Nanobody design against the Vibrio caribbeanicus putative sigma-54 modulation protein

Target sequence: MKINITGKNIEVTSAIRTHIESKFKKLEKWQADIISCQTSFCEEPNKQKKFEAIITVPKGQLFASAVNDDLYIAVNEVEQKLERQLNKLRHKPEARRTDKPELFEETE

Starting nanobody (binder), numbered sequentially: QVQLQESGGGLVQAGGSLRLSCAASGYTSSIANTGWYRQAPGKEREFVAAIYLDGSLNYADSVKGRFTISRDNAKNTVYLQMNSLKPEDTAVYYCAAVLFFGGGKKYWGQGTQVTVSS

Folding the sequences together gives this model.
């Protein structure tokens, strides 16, 4: 599965890339449904690391975000959130799969 | 915050072509993807095409082979080339972008009308 990885004001090192790719490997069982997987990370003013992912599927987009002192922990948290969303999408009845996806609507 | 402005809509005969533009301003460096959506009267807004950071593209089945999405990063502009237009393509076309670190919100343009006469 191809993962786009960018860093805002932080270099994307090979160690960071390898960790993201290794953790996101769990999402490969849904890769037939995944059109695009885009990730980015940044450092917030309080030295916290923020990591976000946007997954594009045929009927919409899934979003997950996490903040942690340790970027590698934030990556793990985002991956788990995405797994839950992907699992939820796959358990929708087939007739409801033609409806507007509700998982990736803006929360306001 | 990002602002999107569509242009290039208009009236065209069936079989004709139009090129839509979506110019982005503001915090464009955080854009994760940009796409086109359309809404015909009395219908739900539907996906048309999108372009992602890695250059990957996605098209709705109804427009594959007729529409082409592209991007000019220097101008912060995304284009939709629409060829072989049909009356069924008549709709208001909206540009939308999703930004990193924007809480997952989709930012919309104001829309541009495309009318295809038979």
């Amino acid at each position: 599965m191809k993962i786009n990885i960018t860093g805002k004001n932080i270099e994307v090192t090979s160690a960071i890339r390898t960790h993201i790719e290794s953790k996101f490997k769990k999402l490969e069982k849904w890769q037939a449904d995944i059109i695009s997987c885009q990730t980015s990370f940044c450092e917030e003013p309080n030295k916290q690391k923020k990591f976000e992912a946007i997954i594009t599927v045929p009927k919409g987009q899934l979003f997950a975000s996490a903040v942690n002192d340790d970027l590698y922990i934030a990556v793990n948290e985002v991956e788990q959130k995405l797994e839950r969303q992907l699992n939820k999408l796959r358990h929708k009845p087939e007739a409801r799969r033609t409806d507007k996806p509700e998982l990736f609507e803006e929360t306001e | 915050q990002v602002q999107l402005q569509e242009s290039g809509g208009g009236l065209v005969q069936a079989g004709g072509s139009l090129r839509l533009s979506c110019a982005a301003s503001g915090y464009t460096s955080s854009i994760a993807n940009t796409g086109w959506y359309r809404q015909a009267p009395g219908k739900e807004r539907e996906f048309v095409a999108a372009i992602y950071l890695d250059g990957s593209l996605n098209y709705a089945d109804s427009v594959k082979g007729r529409f082409t999405i592209s991007r000019d990063n220097a101008k912060n502009t995304v284009y939709l080339q629409m060829n072989s237009l049909k009356p069924e393509d008549t709709a208001v076309y909206y540009c939308a972008a999703v930004l990193f670190f924007g809480g997952g919100k989709k930012y919309w343009g104001q829309g541009t009308q495309v009318t295809v006469s038979s």

All structures and effects on binding were computed, and none were measured.

1. Mutating the binder's valine 98 to alanine and phenylalanine 100 to leucine was predicted to leave it binding far less tightly than the starting design. In CDR3, Val98 had only grazed the target, while Phe100 had packed against target Gln38, Thr39, Ser40, Glu52 and Ile54. The variant had no reliable pose. Losing the broad ring was a plausible cause, though the mutations were not separated.

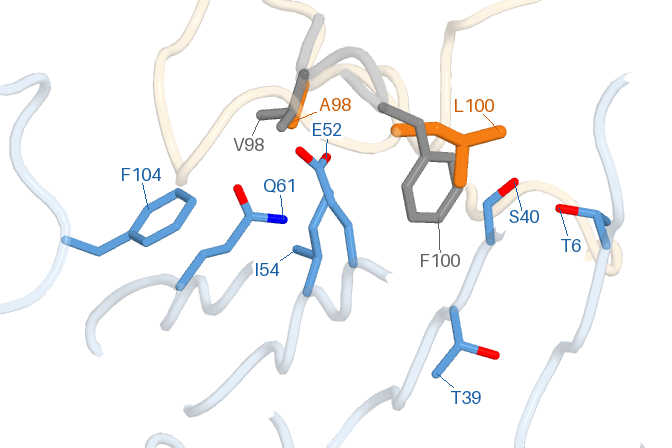
Binder mutations valine 98 to alanine and phenylalanine 100 to leucine, overlaid on the earlier pose near target Ser40, Ile54 and Gln61, with old side chains gray, new ones orange and target residues blue. These views use one predicted model apiece and draw its polar contacts as dashes; the description keeps to bonds found in a majority of the models.

2. The bottom line on leucine 99 to isoleucine with lysine 106 to threonine was much improved predicted binding. Both CDR3 positions touched the target only lightly before and after. However, the pose shifted, and binder Val98 now packed on target Ile54 and Phe63. The two β-branched side chains may have seated the loop better against this hydrophobic patch. This design became the current lead.

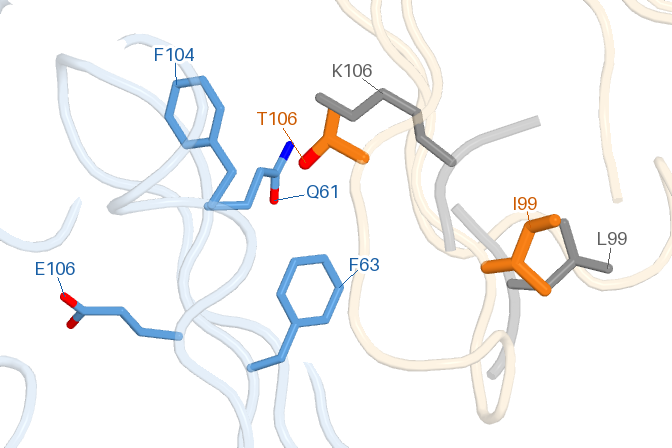
Binder mutations leucine 99 to isoleucine and lysine 106 to threonine, with target Gln61, Phe63, Phe104 and Glu106.

3. Tyrosine 52 to methionine was flagged as a predicted affinity gain. In CDR2, Tyr52 had packed on target Ser36 and Gln38 and hydrogen-bonded to Ser36. Methionine kept the packing and gave up the bond, so the contacts alone did not explain the gain; a flexible side chain may have fitted more easily. Met52 was carried forward.

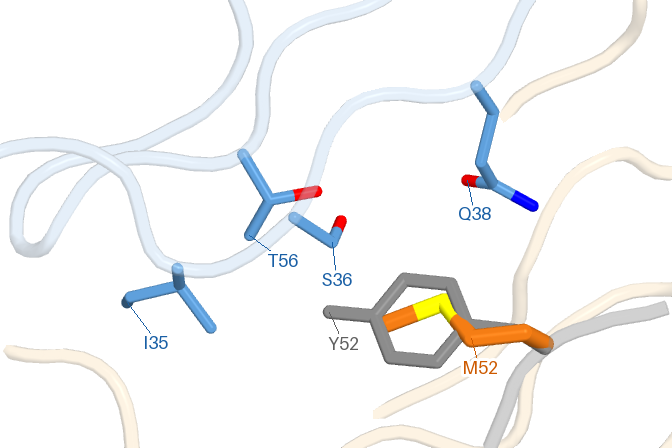
Binder tyrosine 52 to methionine, with target Ile35, Ser36, Gln38 and Thr56.

4. A variant combining methionine 52 to phenylalanine, asparagine 58 to tyrosine and phenylalanine 100 to leucine was built from the current lead and modelled as a far weaker binder. The new CDR2 rings added packing, Phe52 on target Asn4 and Tyr58 on target Ser36. But Leu100 only brushed target Gln38 and Ser40, the pose moved, and binder Ala32 lost its backbone hydrogen bond to Gln38. Extra contact in CDR2 apparently could not offset those losses.

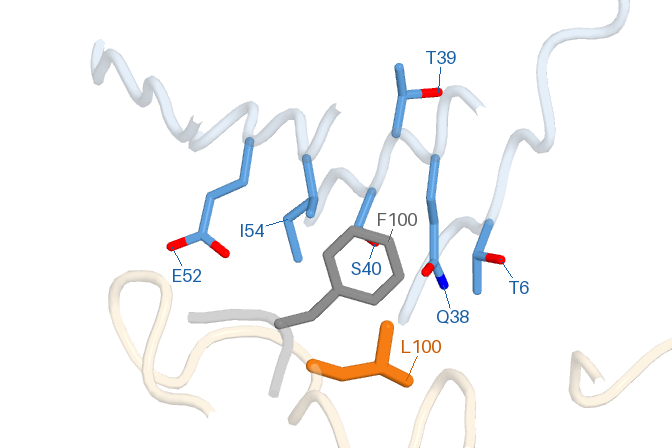
Binder phenylalanine 100 to leucine, with target Gln38, Thr39, Ser40 and Ile54.

5. Leucine 53 to serine was predicted to leave the binder holding the target about as tightly. Both side chains made only glancing contact, so this CDR2 position seemed to contribute little. Binder Asp54 gained a salt bridge to target Lys2 without evident benefit, and the current lead kept Leu53.

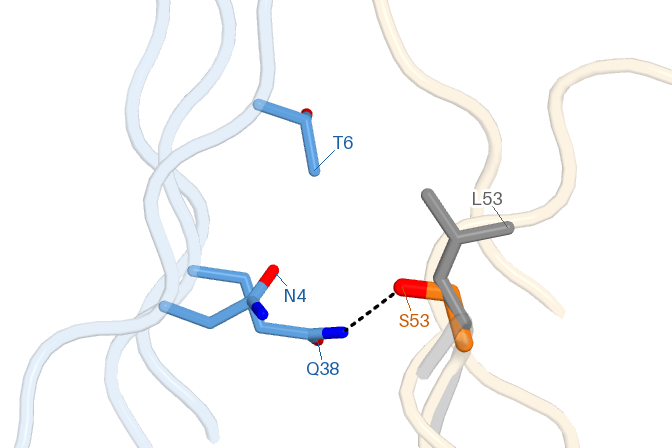
Binder leucine 53 to serine, with target Asn4, Thr6 and Gln38.

6. Phenylalanine 100 to glutamine with lysine 105 to arginine came down to much poorer predicted binding. Gln100 hydrogen-bonded to target Ser40 but packed on that residue alone, where the ring had covered four. Arg105 lost the lysine's faint contact with target Phe63, and binder Val98 stopped packing on target Gln61 and Phe63. One polar bond seemed a poor exchange for so much covered surface.

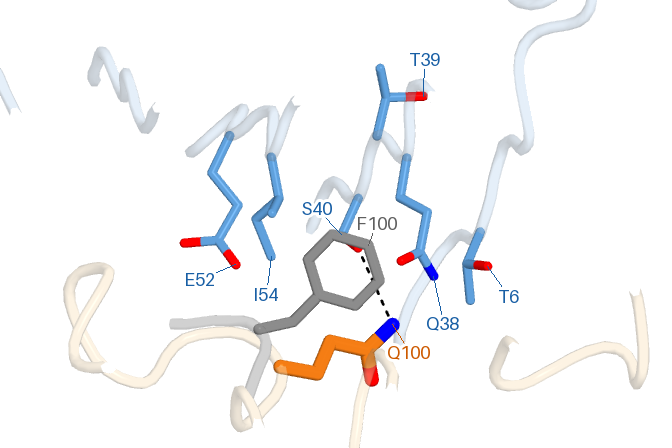
Binder phenylalanine 100 to glutamine, with target Gln38, Thr39, Ser40 and Ile54.

7. Phenylalanine 100 to glycine with threonine 106 to serine was flagged for a large predicted affinity loss. No credible pose emerged. Glycine removed the side chain that had spanned target Gln38, Thr39, Ser40 and Ile54, whereas Thr106 had only skimmed target Gln61 and Phe63. That made position 100 the likelier cause.

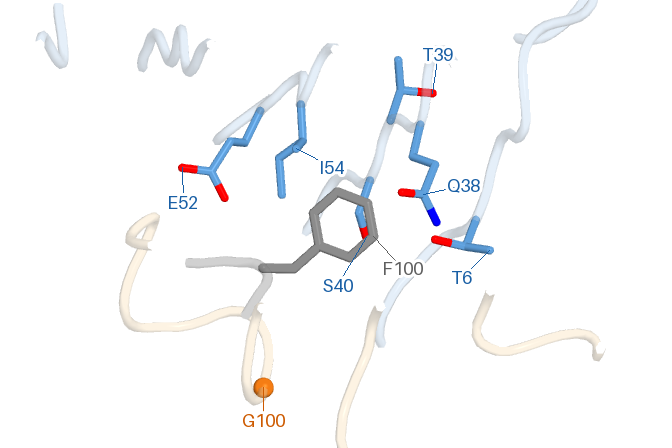
Binder phenylalanine 100 to glycine, overlaid on the earlier pose near target Gln38, Ser40 and Ile54.

8. The phenylalanine 101 to glycine variant, made from the current lead, was computed to be much the weaker binder. This second CDR3 ring had packed on target Ser40, Phe41, Cys42, Lys50 and Glu52. Glycine preserved the backbone hydrogen bond to Glu52 but none of the packing. As the only mutation, it indicated that the side chain mattered, probably by burying nonpolar surface that included the stems of Lys50 and Glu52.

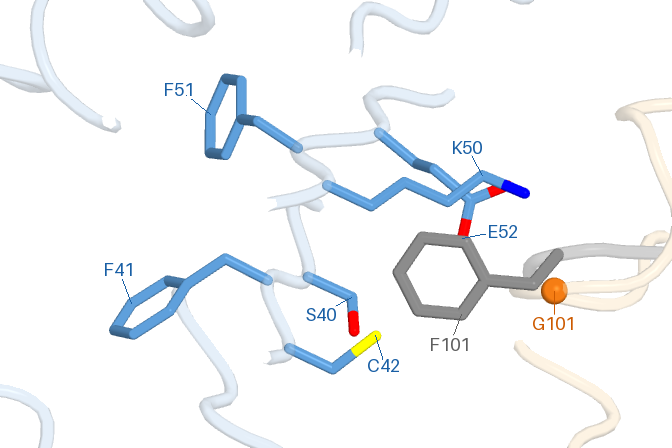
Binder phenylalanine 101 to glycine, with target Ser40, Phe41, Cys42, Lys50 and Glu52.

9. Glycine 104 to tryptophan was expected to leave the nanobody binding far less tightly. Binder Gly104, in CDR3, had lightly touched target Glu52 and Phe63, and the variant could not be placed with confidence. The loop may have needed glycine's small size or backbone freedom there.

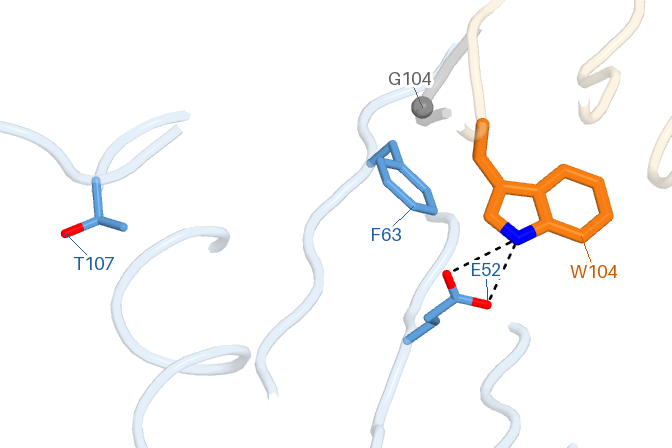
Binder glycine 104 to tryptophan, with target Glu52, Phe63 and Thr107.

10. The net result of aspartate 54 to glutamate with phenylalanine 101 to methionine was much poorer predicted binding. Binder Glu54 kept the hydrogen bond to target Asn4 and added packing on it. Met101, however, held no stable contact, losing even the backbone bond to target Glu52. Hydrophobicity alone seemed insufficient at position 101, where a flat, rigid ring may have been needed.

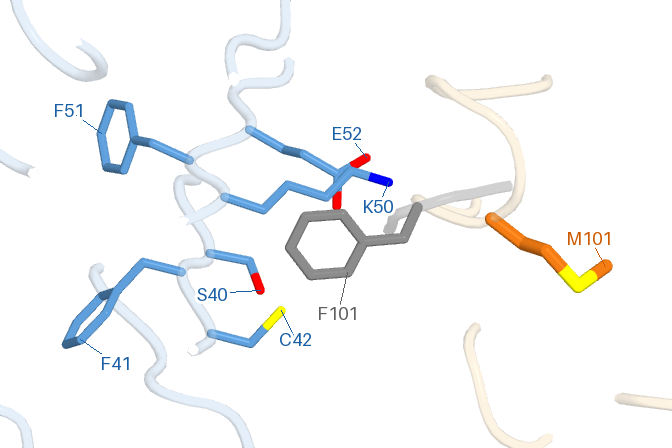
Binder phenylalanine 101 to methionine, with target Ser40, Phe41, Cys42, Lys50 and Glu52.

11. Serine 30 to glutamate, phenylalanine 100 to valine and threonine 106 to serine together flagged a large predicted affinity loss. Glu30, in CDR1, just reached target Lys8, Val100 only grazed target Ser40 and Glu52, and Ser106 no longer touched target Phe63. Target Gln38 lost its hydrogen bonds with binder Ala32 and Asn33 and its packing with binder Met52. Shrinking position 100 may have loosened that whole network.

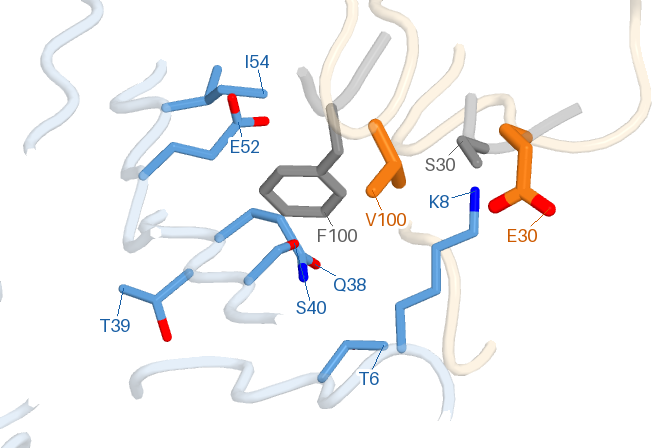
Binder mutations serine 30 to glutamate and phenylalanine 100 to valine, with target Lys8, Gln38, Ser40 and Glu52.

12. The current lead was next given serine 30 to valine, asparagine 33 to histidine and aspartate 54 to asparagine, and the variant was the weaker binder in the prediction. Val30, like serine, made no lasting contact. His33 retained the hydrogen bonds to target Gln38 and Gln61, and binder Asn54 the one to target Asn4. A few contacts even appeared elsewhere, so the interface offered no clear explanation.

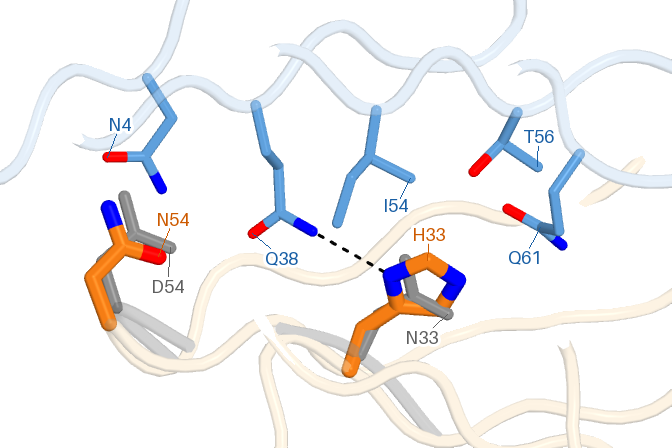
Binder mutations asparagine 33 to histidine and aspartate 54 to asparagine, with target Asn4, Gln38 and Gln61.

13. Glycine 104 to proline was predicted to loosen binding greatly. Pro104 packed on target Phe63, which glycine had only brushed, and binder Phe100 and Phe101 each gained a contact. Contacts therefore did not account for the loss. Together with the tryptophan result, it suggested that CDR3 relied on a backbone shape best allowed by glycine.

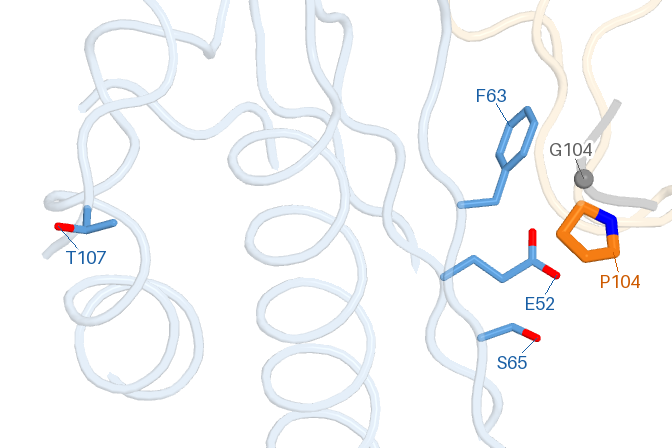
Binder glycine 104 to proline, with target Glu52, Phe63, Ser65 and Thr107.

14. The bottom line on phenylalanine 100 to lysine with glycine 102 to tyrosine was far poorer predicted binding. No dependable pose was found. Lysine put a flexible, charged chain where the ring had packed, and tyrosine added bulk where Gly102 had skimmed target Glu52. Either could have disrupted the loop.

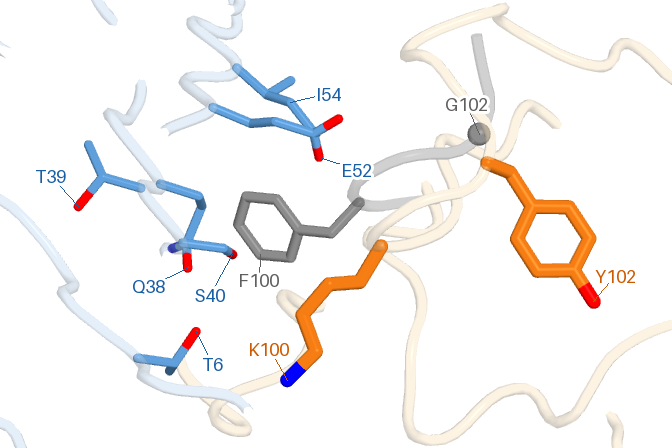
Binder mutations phenylalanine 100 to lysine and glycine 102 to tyrosine, with target Gln38, Ser40, Glu52 and Ile54.

15. Serine 30 to tyrosine, aspartate 54 to glutamine and valine 98 to glycine were together flagged as a predicted affinity gain. Where Ser30 had made no stable contact, Tyr30 hydrogen-bonded to target Thr6 and Ser40 and packed on target Lys8 and Ser40, plausibly helped by its reach and hydroxyl. Binder Gln54 kept the bond to target Asn4 and also packed on it. Gly98 gave up valine's packing on target Ile54, Gln61 and Phe63, while binder Thr106 gained a hydrogen bond to Gln61. No mutation could be credited alone, and all three entered the current lead.

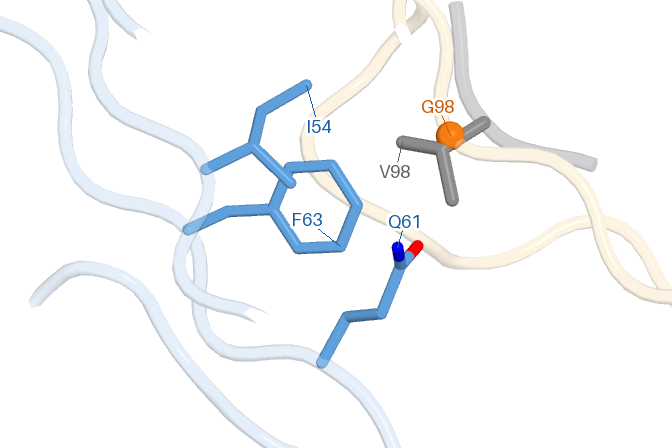
Binder valine 98 to glycine, with target Ile54, Gln61 and Phe63.

16. The lysine 105 to glutamate variant, built from the current lead, was modelled as a far weaker binder. Lys105, in CDR3, had only grazed target Phe63, and glutamate made no stable contact. Yet the pose shifted, and binder Tyr30 lost both hydrogen bonds while binder Asn33 lost its bond to target Gln38. The charge reversal may have altered the loop's shape or its approach to the target, but local contacts did not settle why.

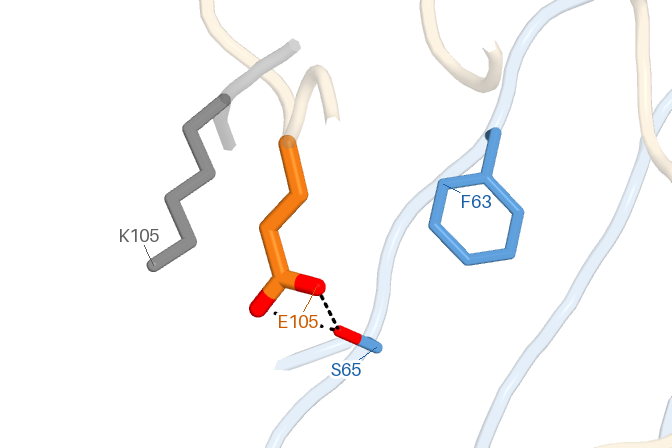
Binder lysine 105 to glutamate, with the earlier binder overlaid on the new pose near target Phe63 and Ser65.

Design 15 was the best overall, with a confidently modelled interface and much stronger predicted binding than the start. It carried Tyr30, Met52, Gln54, Gly98, Ile99 and Thr106 as its mutations.

Final sequence: QVQLQESGGGLVQAGGSLRLSCAASGYTSYIANTGWYRQAPGKEREFVAAIMLQGSLNYADSVKGRFTISRDNAKNTVYLQMNSLKPEDTAVYYCAAGIFFGGGKTYWGQGTQVTVSS

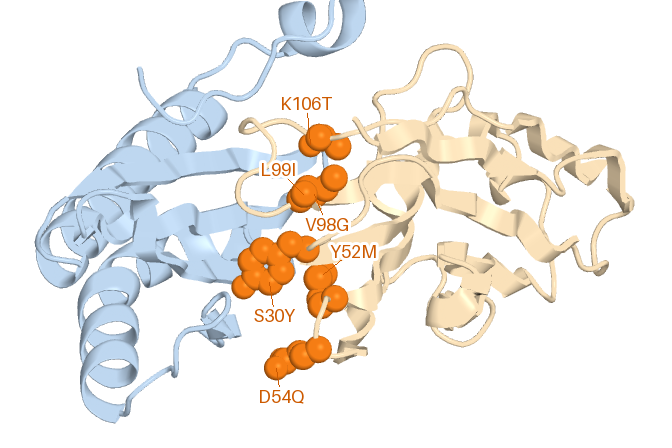
The final complex, with the target pale blue, the binder pale orange and side chains that differ from the start as orange spheres.

For this target, the predictions favored two aromatic CDR3 side chains lying across its strands: Phe100 over target Gln38 to Ser40 and Ile54, and Phe101 over target Ser40 to Cys42, Lys50 and Glu52. Every design replacing either fared far worse, although Phe100 was never mutated alone.

Around that core, the favored binder had hydrogen-bonding groups facing polar target residues: Tyr30 to Thr6 and Ser40, the Ala32 backbone and Asn33 to Gln38, Asn33 and Thr106 to Gln61, and Gln54 to Asn4. Flexible methionine was preferred over tyrosine at binder position 52. Framework residues Tyr37, Glu44, Arg45 and Phe47, never varied, held the target from Thr56 to Gly60, including a salt bridge from Glu44 to target Lys59.

Binder position 53 tolerated serine, and position 98 accepted glycine alongside other mutations. The predictions argued against smaller or nonaromatic side chains at binder positions 100 and 101, tryptophan or proline at 104, and glutamate at 105, even though those last two positions had little direct contact with the target.